# Supplementary Note: Stepwise Substitutions in a Nanobody against a Mitochondrial Cx9C Protein

The target is Cx9C motif-containing protein 4, mitochondrial, from Helotiales, possibly one domain of it.

Target sequence: MLKRQRIQACLGKNSYQESKCQAQIDALYECCNSFYARNGDEAKSVCCPQASLLRLKMKQRAEESSKR

Starting nanobody, the first reference, numbered sequentially along the chain: QVQLVESGGGLVQAGGSLRLSCAASGADIDESLMTWFRQAPGKEREFVAAVLAPFNIITYLPSVKGRFTISRDNAKNTVYLQMSSLKPEDTAVYYCGGSFYNLLRGLRLSRYWGQGTQVTVSS

The two are predicted to dock like this:
């Protein structure tokens, strides 16, 4: 919950430029990844996308980051 | 080619409702920060609402919170802005915006905008 609020604050501060809020967004990805590591991929959380989608997005984001 | 096309604007009496649509092509809205901004004559463009995929994090301009609802229909690749309890100060051109990655390596996250749809609220 707090990590979601930090994303909202960052977006508002930066005129909704998603590129300036990647650290805050990454923190939520890691929180959700840890949730699935502890509870299994079939677990459910209202704060997290499904595990397969989460991992796909994490892979894509890692690839984009390495190109910079 | 990414395109965003807004529709649903029009003339409505104060207290009325409208639903704006933003249909996307060439990109998936479930990959993006989708936003609504508005601009009244002689004023700067103003943030209205946002939704961030995949977490569904939603933010509203304080003056529209409780009156406007942003939502997505992934099957139609469309973002909506449901506006209710409309006031004359809501009169503006409403713009849909989105951020999308290009497909190839080395490409950066790019911002895309529609042409806008006029909303006019009469007293």
């Amino acid at each position: 919950m707090l990590k979601r609020q930090r994303i909202q604050a960052c977006l508002g501060k930066n005129s909704y430029q998603e590129s300036k809020c990647q650290a805050q967004i990454d923190a939520l990805y890691e929180c959700c990844n840890s949730f699935y590591a502890r509870n299994g991929d079939e677990a459910k959380s209202v704060c997290c996308p499904q595990a397969s989608l989460l991992r796909l997005k994490m892979k894509q984001r890692a690839e984009e980051s390495s190109k910079r | 080619q990414v395109q965003l096309v807004e529709s649903g604007g029009g003339l409505v009496q104060a207290g009325g409702s409208l639903r704006l649509s933003c249909a996307a092509s060439g990109a998936d809205i479930d990959e993006s920060l989708m936003t609504w901004f508005r601009q009244a004559p002689g004023k700067e463009r103003e943030f209205v609402a946002a939704v961030l995929a995949p977490f569904n994090i939603i933010t509203y301009l304080p003056s529209v919170k409780g009156r406007f609802t942003i939502s997505r229909d992934n099957a139609k690749n469309t973002v909506y802005l449901q506006m209710s309890s409309l006031k004359p100060e809501d009169t503006a051109v409403y713009y849909c915006g989105g951020s999308f990655y290009n497909l190839l390596r080395g490409l950066r996250l790019s911002r895309y905008w529609g042409q806008g749809t006029q909303v006019t609220v009469s007293s």

All structures and outcomes here are computational predictions judged at the binding interface; none is a measurement.

## 1. D to T at position 28, P to V at position 54

D to T at position 28 with P to V at position 54, within the binding region of the binder, is predicted to have a neutral influence on binding to the target. The reference is unchanged. Position 28, in CDR1, has no steady target contact before or after. In CDR2, P54 rests against target Y29, P49 and L53; V54 keeps Y29 and adds K57. Valine probably preserves enough of proline's nonpolar character to serve here.

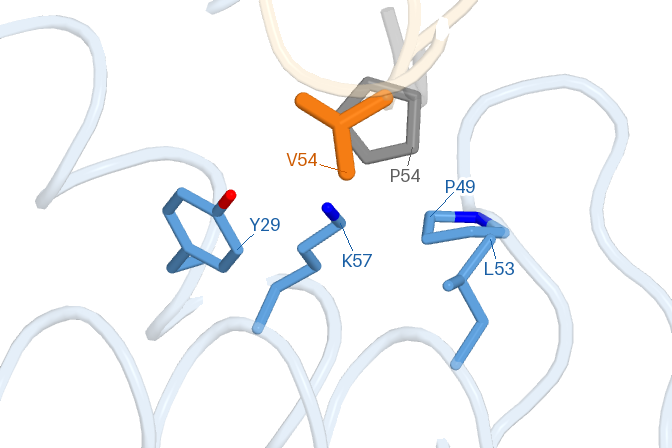
Close-up of P54V, with the old side chain in gray, the new one in orange and target residues Y29, P49, L53 and K57 in blue. These views use one predicted model apiece and draw its polar contacts as dashes; the discussion ignores those that don't recur across predictions.

## 2. I to R at position 57, R to W at position 111

With the reference as the baseline, I to R at position 57 plus R to W at position 111 is predicted to lower affinity for the target greatly, and neither is kept. In CDR2, I57 nestles against target R4, I7 and Q8. In CDR3, the R111 side chain hydrogen-bonds to the backbone of target Y16. The model gives no dependable placement for the variant, so its new contacts cannot be read. Placing R57 beside target R4 likely brings like charges together, though the share of each substitution is unresolved.

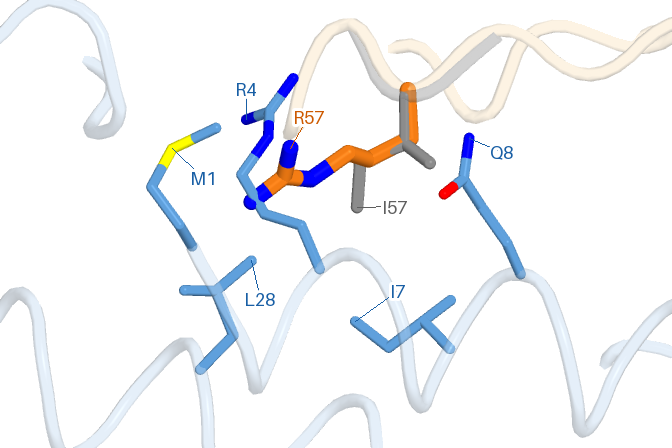
Close-up of I57R, laid onto the earlier design's pose, with target residues M1, R4, I7, Q8 and L28.

## 3. L to R at position 33, P to T at position 54

If the binder takes on L to R at position 33 and P to T at position 54, its engagement with the target will likely be severely impaired. The reference stands. L33, in CDR1, makes nonpolar contact with target L11, Y16 and E18, while P54 covers Y29, P49 and L53. The variant's pose is too uncertain to show what replaces these contacts. Both changes put polarity where the reference is nonpolar, a plausible but unseparated cause.

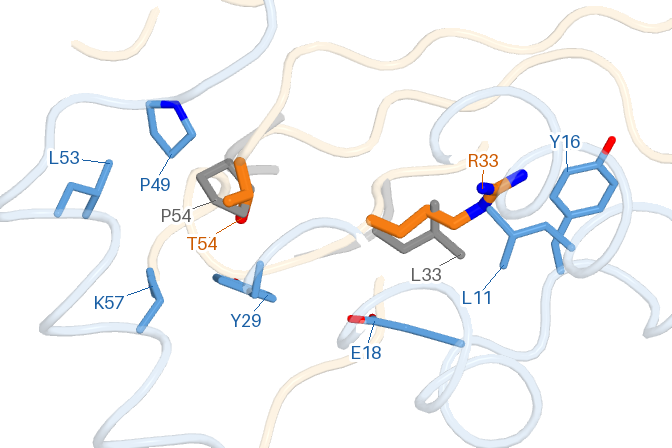
Close-up of L33R and P54T, laid onto the earlier design's pose, with target residues L11, Y16, E18, Y29, P49, L53 and K57.

## 4. L to R at position 33, T to S at position 59

The L to R substitution at position 33, paired with T to S at position 59, is predicted to reduce affinity for the target greatly; the reference carries on unaltered. T59, in CDR2, touches target Y16, as L33 does. No trustworthy contacts emerge for R33 or S59. R33 now appears in two strongly unfavorable pairs, which makes it a likely contributor: a charged side chain seems a poor substitute for leucine beside L11 and Y16, even with acidic E18 nearby.

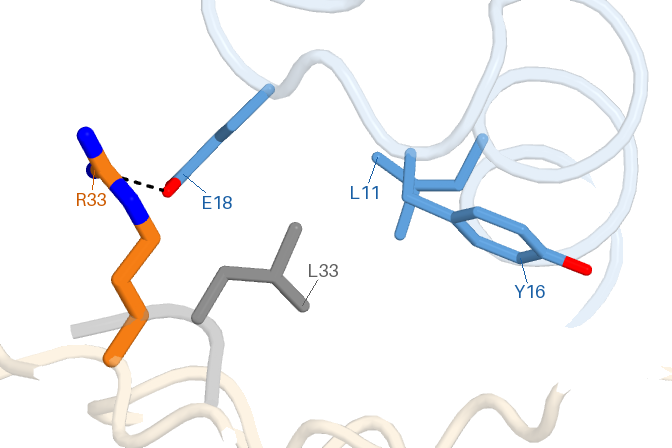
Close-up of L33R, with target residues L11, Y16 and E18.

## 5. A to N at position 50, L to F at position 52

Entry type: variant. Change: A to N at position 50 and L to F at position 52. Verdict: predicted to be strongly destabilizing for binding. Neither substitution is retained. Both positions lie in CDR2, where A50 meets target Y16 and L52 meets target I25. The modelled variant does not settle into a reliable arrangement. Both new side chains are larger, so crowding is a reasonable suspicion, but the pair cannot be untangled.

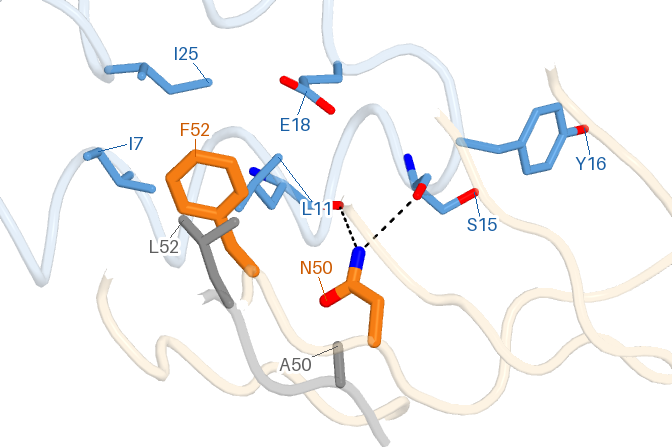
Close-up of L52F and A50N, with target residues I7, L11, S15, Y16, E18 and I25.

## 6. F to W at position 55, L to F at position 109

F to W at position 55 with L to F at position 109, within the binding region of the binder, is predicted to disfavor binding to the target strongly. The reference remains in place. In CDR2, F55 sits among target L28, Y29, C32 and P49, and its backbone hydrogen-bonds to R4. In CDR3, L109 lies against target E18. The new contacts are not resolved with confidence. Both substitutions add bulk, which may not fit, but either could be responsible.

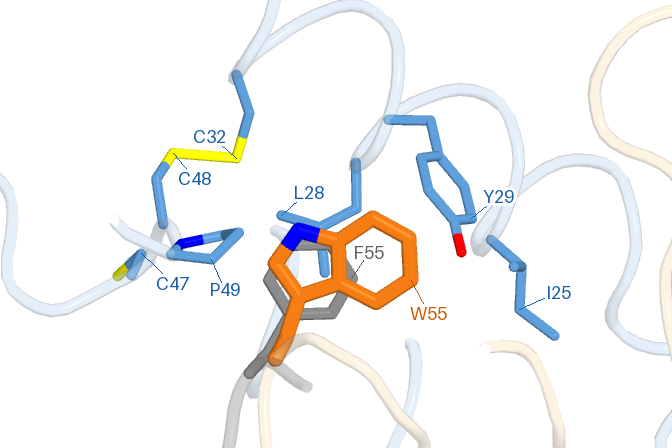
Close-up of F55W, with target residues I25, L28, Y29, C32, C47, C48 and P49.

## 7. F to R at position 55, I to L at position 57

With the reference as the baseline, F to R at position 55 plus I to L at position 57 is predicted to lower affinity for the target by a large margin, so both are dropped. F55 occupies the nonpolar surroundings of target L28, Y29, C32 and P49; I57 contacts R4, I7 and Q8. The variant's position is not reliably modelled. Arginine's charge is likely unwelcome at 55, whereas the effect of the milder change at 57 is unclear.

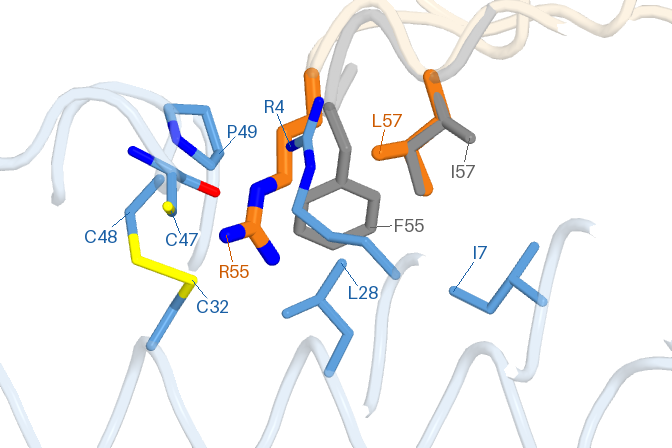
Close-up of F55R and I57L, laid onto the earlier design's pose, with target residues R4, I7, L28, C32, C47, C48 and P49.

## 8. L to I at position 104, L to Q at position 109

If the binder takes on L to I at position 104 and L to Q at position 109, its engagement with the target will likely be preserved. The reference does not change. Position 104, in CDR3, lacks a steady target contact in either form. L109 lies against target E18; the Q109 side chain instead hydrogen-bonds to E18 and to the backbone of S19. L52 also gains contact with E18. The new polar contacts probably offset the lost nonpolar one.

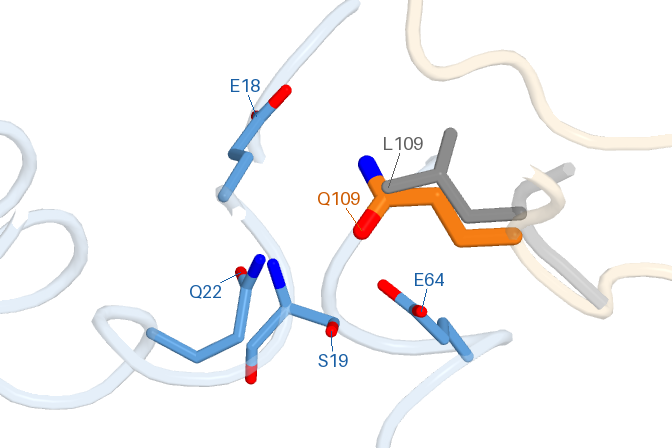
Close-up of L109Q, with target residues E18, S19, Q22 and E64.

## 9. I to Y at position 57, R to T at position 111

The I to Y substitution at position 57, together with R to T at position 111, is predicted to reduce affinity for the target greatly, and the reference is left as it was. I57 contacts target R4, I7 and Q8, and the R111 side chain hydrogen-bonds to the Y16 backbone. The model cannot place the variant securely. T111 is shorter and uncharged, so it may not replace arginine's reach, but the larger Y57 is an equally possible cause.

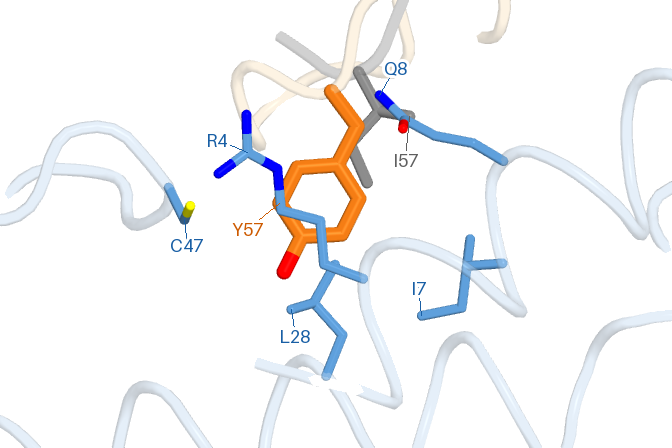
Close-up of I57Y, with target residues R4, I7, Q8, L28 and C47.

## 10. P to A at position 54, I to P at position 57

Entry type: variant. Change: P to A at position 54 and I to P at position 57. Verdict: predicted to be strongly destabilizing for binding. The reference is retained. P54 contacts target Y29, P49 and L53, and I57 contacts R4, I7 and Q8. What the variant touches remains uncertain. Alanine offers less nonpolar surface than proline, and proline constrains the backbone; either could contribute.

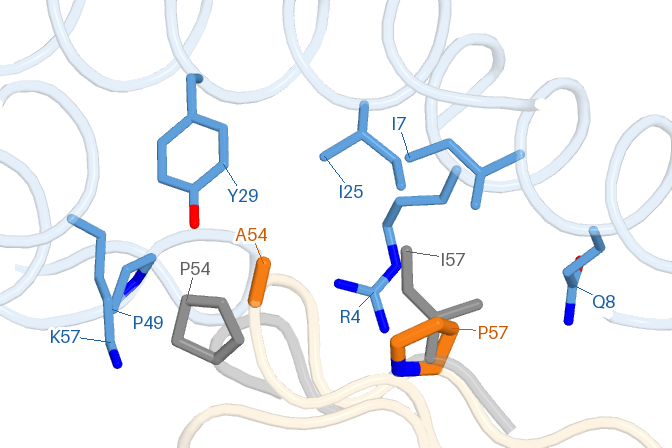
Close-up of P54A and I57P, laid onto the earlier design's pose, with target residues R4, I7, Q8, I25, Y29, P49 and K57.

## 11. I to W at position 57, L to G at position 104

I to W at position 57 with L to G at position 104, within the binding region of the binder, is predicted to disfavor binding to the target. The reference persists. W57 keeps target R4 and I7 but exchanges Q8 for L28; position 104 still has no steady contact. Elsewhere, L33 loses L11, L52 loses I25, and P54 trades Y29 for K57, while the E31 backbone gains a hydrogen bond to K57. Tryptophan's bulk may disturb its neighbors, although G104 could also play a part.

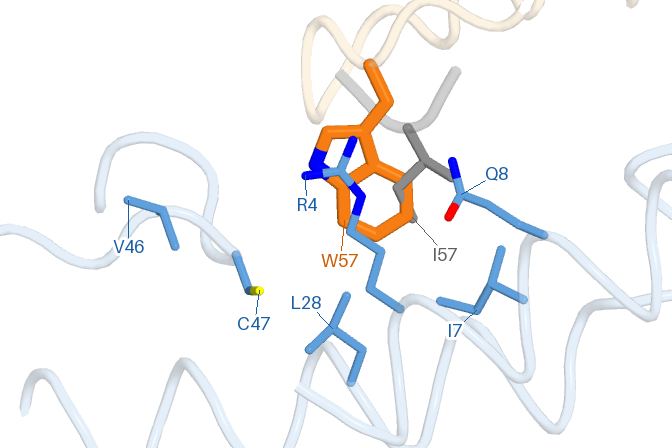
Close-up of I57W, with target residues R4, I7, Q8, L28, V46 and C47.

## 12. L to S at position 52, P to F at position 54

With the reference as the baseline, L to S at position 52 plus P to F at position 54 is predicted to lower affinity for the target greatly; neither goes forward. L52 meets target I25, and P54 meets Y29, P49 and L53. The variant's contacts are too uncertain to interpret. Serine gives up nonpolar surface facing I25, while phenylalanine adds bulk at 54, and the two effects cannot be separated.

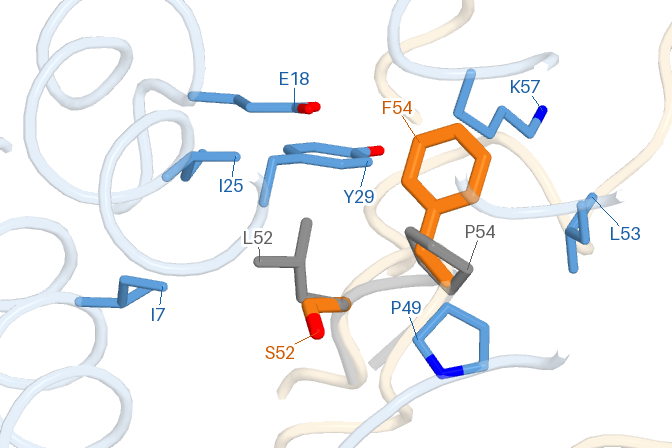
Close-up of P54F and L52S, laid onto the earlier design's pose, with target residues I7, E18, I25, Y29, P49, L53 and K57.

## 13. P to V at position 54, L to N at position 107

If the binder takes on P to V at position 54 and L to N at position 107, its engagement with the target will likely be enhanced. Both substitutions enter the new reference. V54 keeps target Y29 and P49 but loses L53. In CDR3, L107 only grazes target E64, whereas the N107 side chain hydrogen-bonds to the E64 backbone and lies against that residue. Because V54 was neutral alongside T28, N107 may supply much of the gain, though this is not isolated.

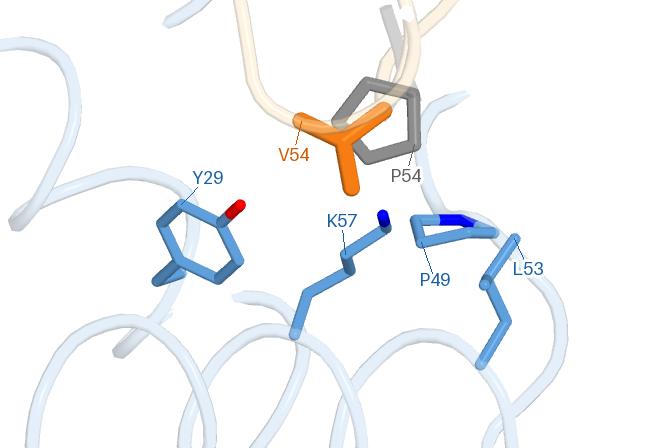
Close-up of P54V, with target residues Y29, P49, L53 and K57.

## 14. S to E at position 32, F to L at position 55

The S to E substitution at position 32, together with F to L at position 55, is predicted to reduce affinity for the target greatly. The reference keeps S32 and F55. S32, in CDR1, has only slight contact with target E18; F55 lies against L28, Y29 and P49. No reliable placement is available for the variant. E32 may face repulsion from E18, and L55 lacks an aromatic ring, so both remain suspects.

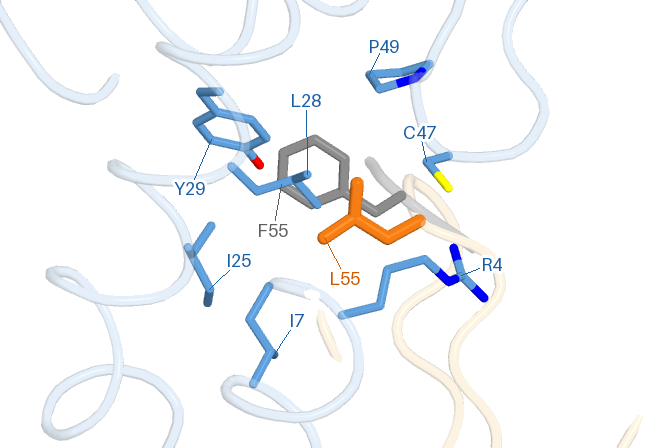
Close-up of F55L, with target residues R4, I7, I25, L28, Y29, C47 and P49.

## 15. V to N at position 54, L to Q at position 104

Entry type: variant. Change: V to N at position 54 and L to Q at position 104. Verdict: predicted to be strongly destabilizing for binding. V54 and L104 stay in the reference. N54 hydrogen-bonds to target Y29 and touches K57, but gives up P49. Position 104 remains without a steady contact. The added hydrogen bond evidently does not compensate in the prediction, perhaps because asparagine is too polar for this spot.

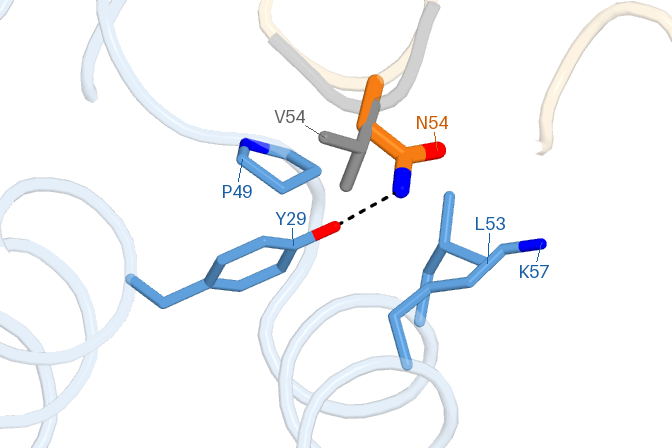
Close-up of V54N, with target residues Y29, P49, L53 and K57.

## 16. V to A at position 54, L to I at position 109

V to A at position 54 with L to I at position 109, within the binding region of the binder, is predicted to disfavor binding to the target strongly. The reference is again unchanged. A54 retains only faint contact with target Y29 and P49. I109 loses E18 and S19, leaving a marginal contact with Q22. Lost contact at both positions likely explains the drop, without showing which matters more.

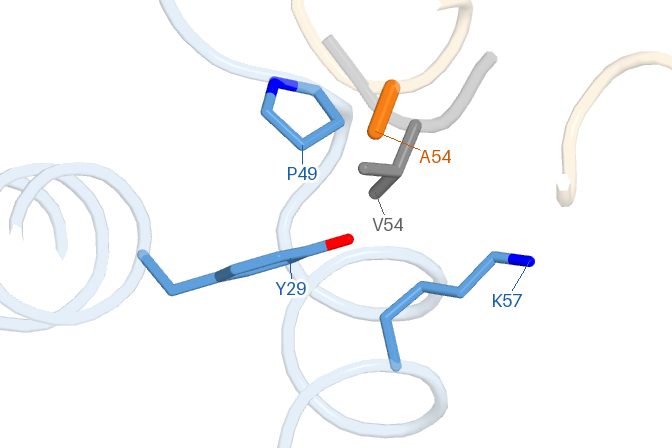
Close-up of V54A, with target residues Y29, P49 and K57.

## 17. E to D at position 31, L to S at position 104

With the reference as the baseline, E to D at position 31 plus L to S at position 104 is predicted to raise affinity for the target, and both join the reference. E31, in CDR1, has slight contact with target E18 and K57; D31 forms a salt bridge with K57. S104 has no steady contact. Elsewhere, side-chain hydrogen bonds appear from T59 to Q8, N107 to E64, and R111 to the S15 backbone. The salt bridge is a likely contributor, but the substitutions are not tested apart.

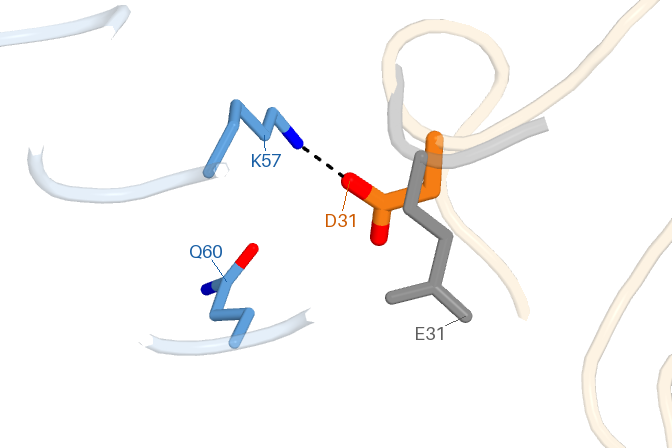
Close-up of E31D, with target residues K57 and Q60.

## 18. I to V at position 29, S to E at position 110

If the binder takes on I to V at position 29 and S to E at position 110, its engagement with the target will likely be preserved. The reference retains I29 and S110. Neither position, in CDR1 and CDR3 respectively, has a steady target contact in either form. Elsewhere, F37 gains target Y16 and L109 gains Q22, while the I58 backbone loses its hydrogen bond to Q8. These small shifts probably balance out.

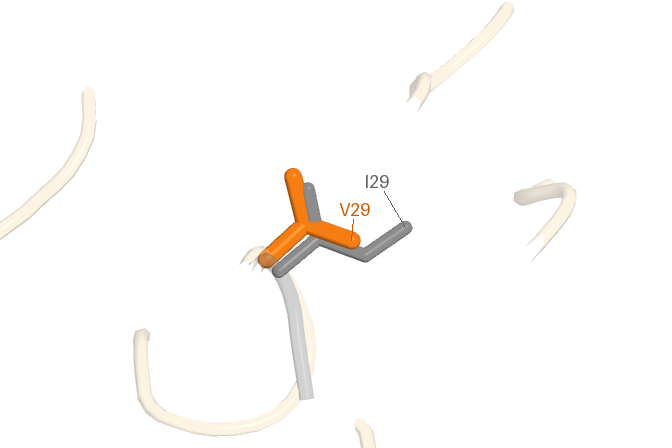
Close-up of I29V, with no target residue close enough to be drawn.

## 19. V to L at position 54, L to F at position 109

The V to L substitution at position 54, together with L to F at position 109, is predicted to reduce affinity for the target greatly, so the reference stays as it is. L54 touches target Y29, P49, L53 and K57, more than V54 does, and F109 keeps E18 and S19. D31 also gains contact with K57 beyond its salt bridge. However, T59 loses Y16, S99 loses E18, and N107 loses its hydrogen bond to E64. The added bulk may disturb these neighbors, but the contacts do not fully explain so large a drop.

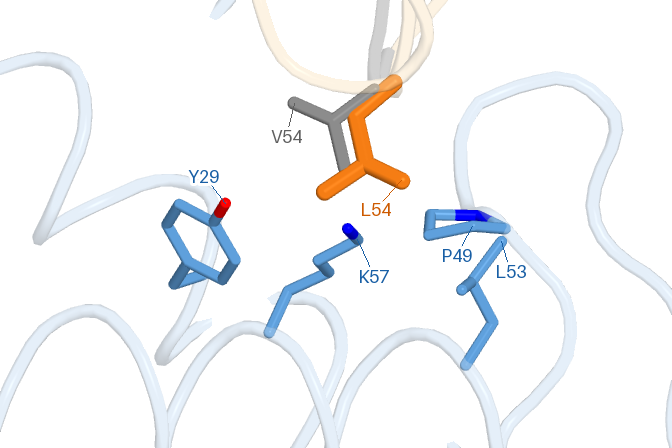
Close-up of V54L, with target residues Y29, P49, L53 and K57.

## Final design

The last reference is the best design overall. It carries E31D, P54V, L104S and L107N, and is predicted to bind far better than the start, with moderate confidence in its interface.

Final nanobody sequence: QVQLVESGGGLVQAGGSLRLSCAASGADIDDSLMTWFRQAPGKEREFVAAVLAVFNIITYLPSVKGRFTISRDNAKNTVYLQMSSLKPEDTAVYYCGGSFYNLSRGNRLSRYWGQGTQVTVSS

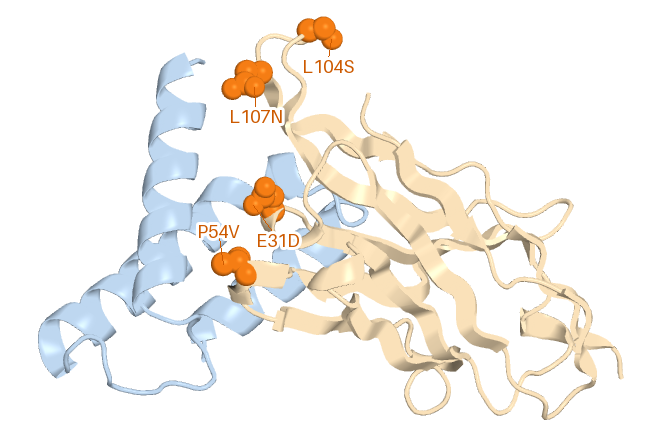
The whole final complex, with the target in pale blue, the binder in pale orange and the side chains that differ from the start as orange spheres.

## What this target wants from a binder

The predictions favor a nonpolar CDR2 surface. F55 lies against target L28, Y29 and P49, and I57 against R4, I7 and Q8. Tryptophan, arginine and leucine at 55 all occur in strongly unfavorable pairs, as do arginine, leucine, tyrosine and proline at 57; tryptophan at 57 appears in a less severe loss. Keeping F55 and I57 is therefore the safer choice, although no single replacement is isolated. At 54, a mid-sized nonpolar residue suits the area near Y29: proline and valine are tolerated, while alanine, threonine, asparagine, leucine and phenylalanine all fall in losing pairs.

Around target Y16, the predictions favor leucine at 33 and small A50, with L52 reaching toward I25. Arginine at 33 is best avoided, since it fails with two different partners. Warnings about 50 and 52 are more tentative.

At the edges, polar and charged groups appear useful. D31 pairs with target K57, N107 reaches E64, and R111 hydrogen-bonds to the backbone of S15 and Y16. Support for each is shared with a partner substitution. Position 109 accepts leucine or glutamine near E18 and S19, while phenylalanine and isoleucine appear only in unfavorable pairs. Position 104 makes no steady target contact in any version, so it offers little direct leverage.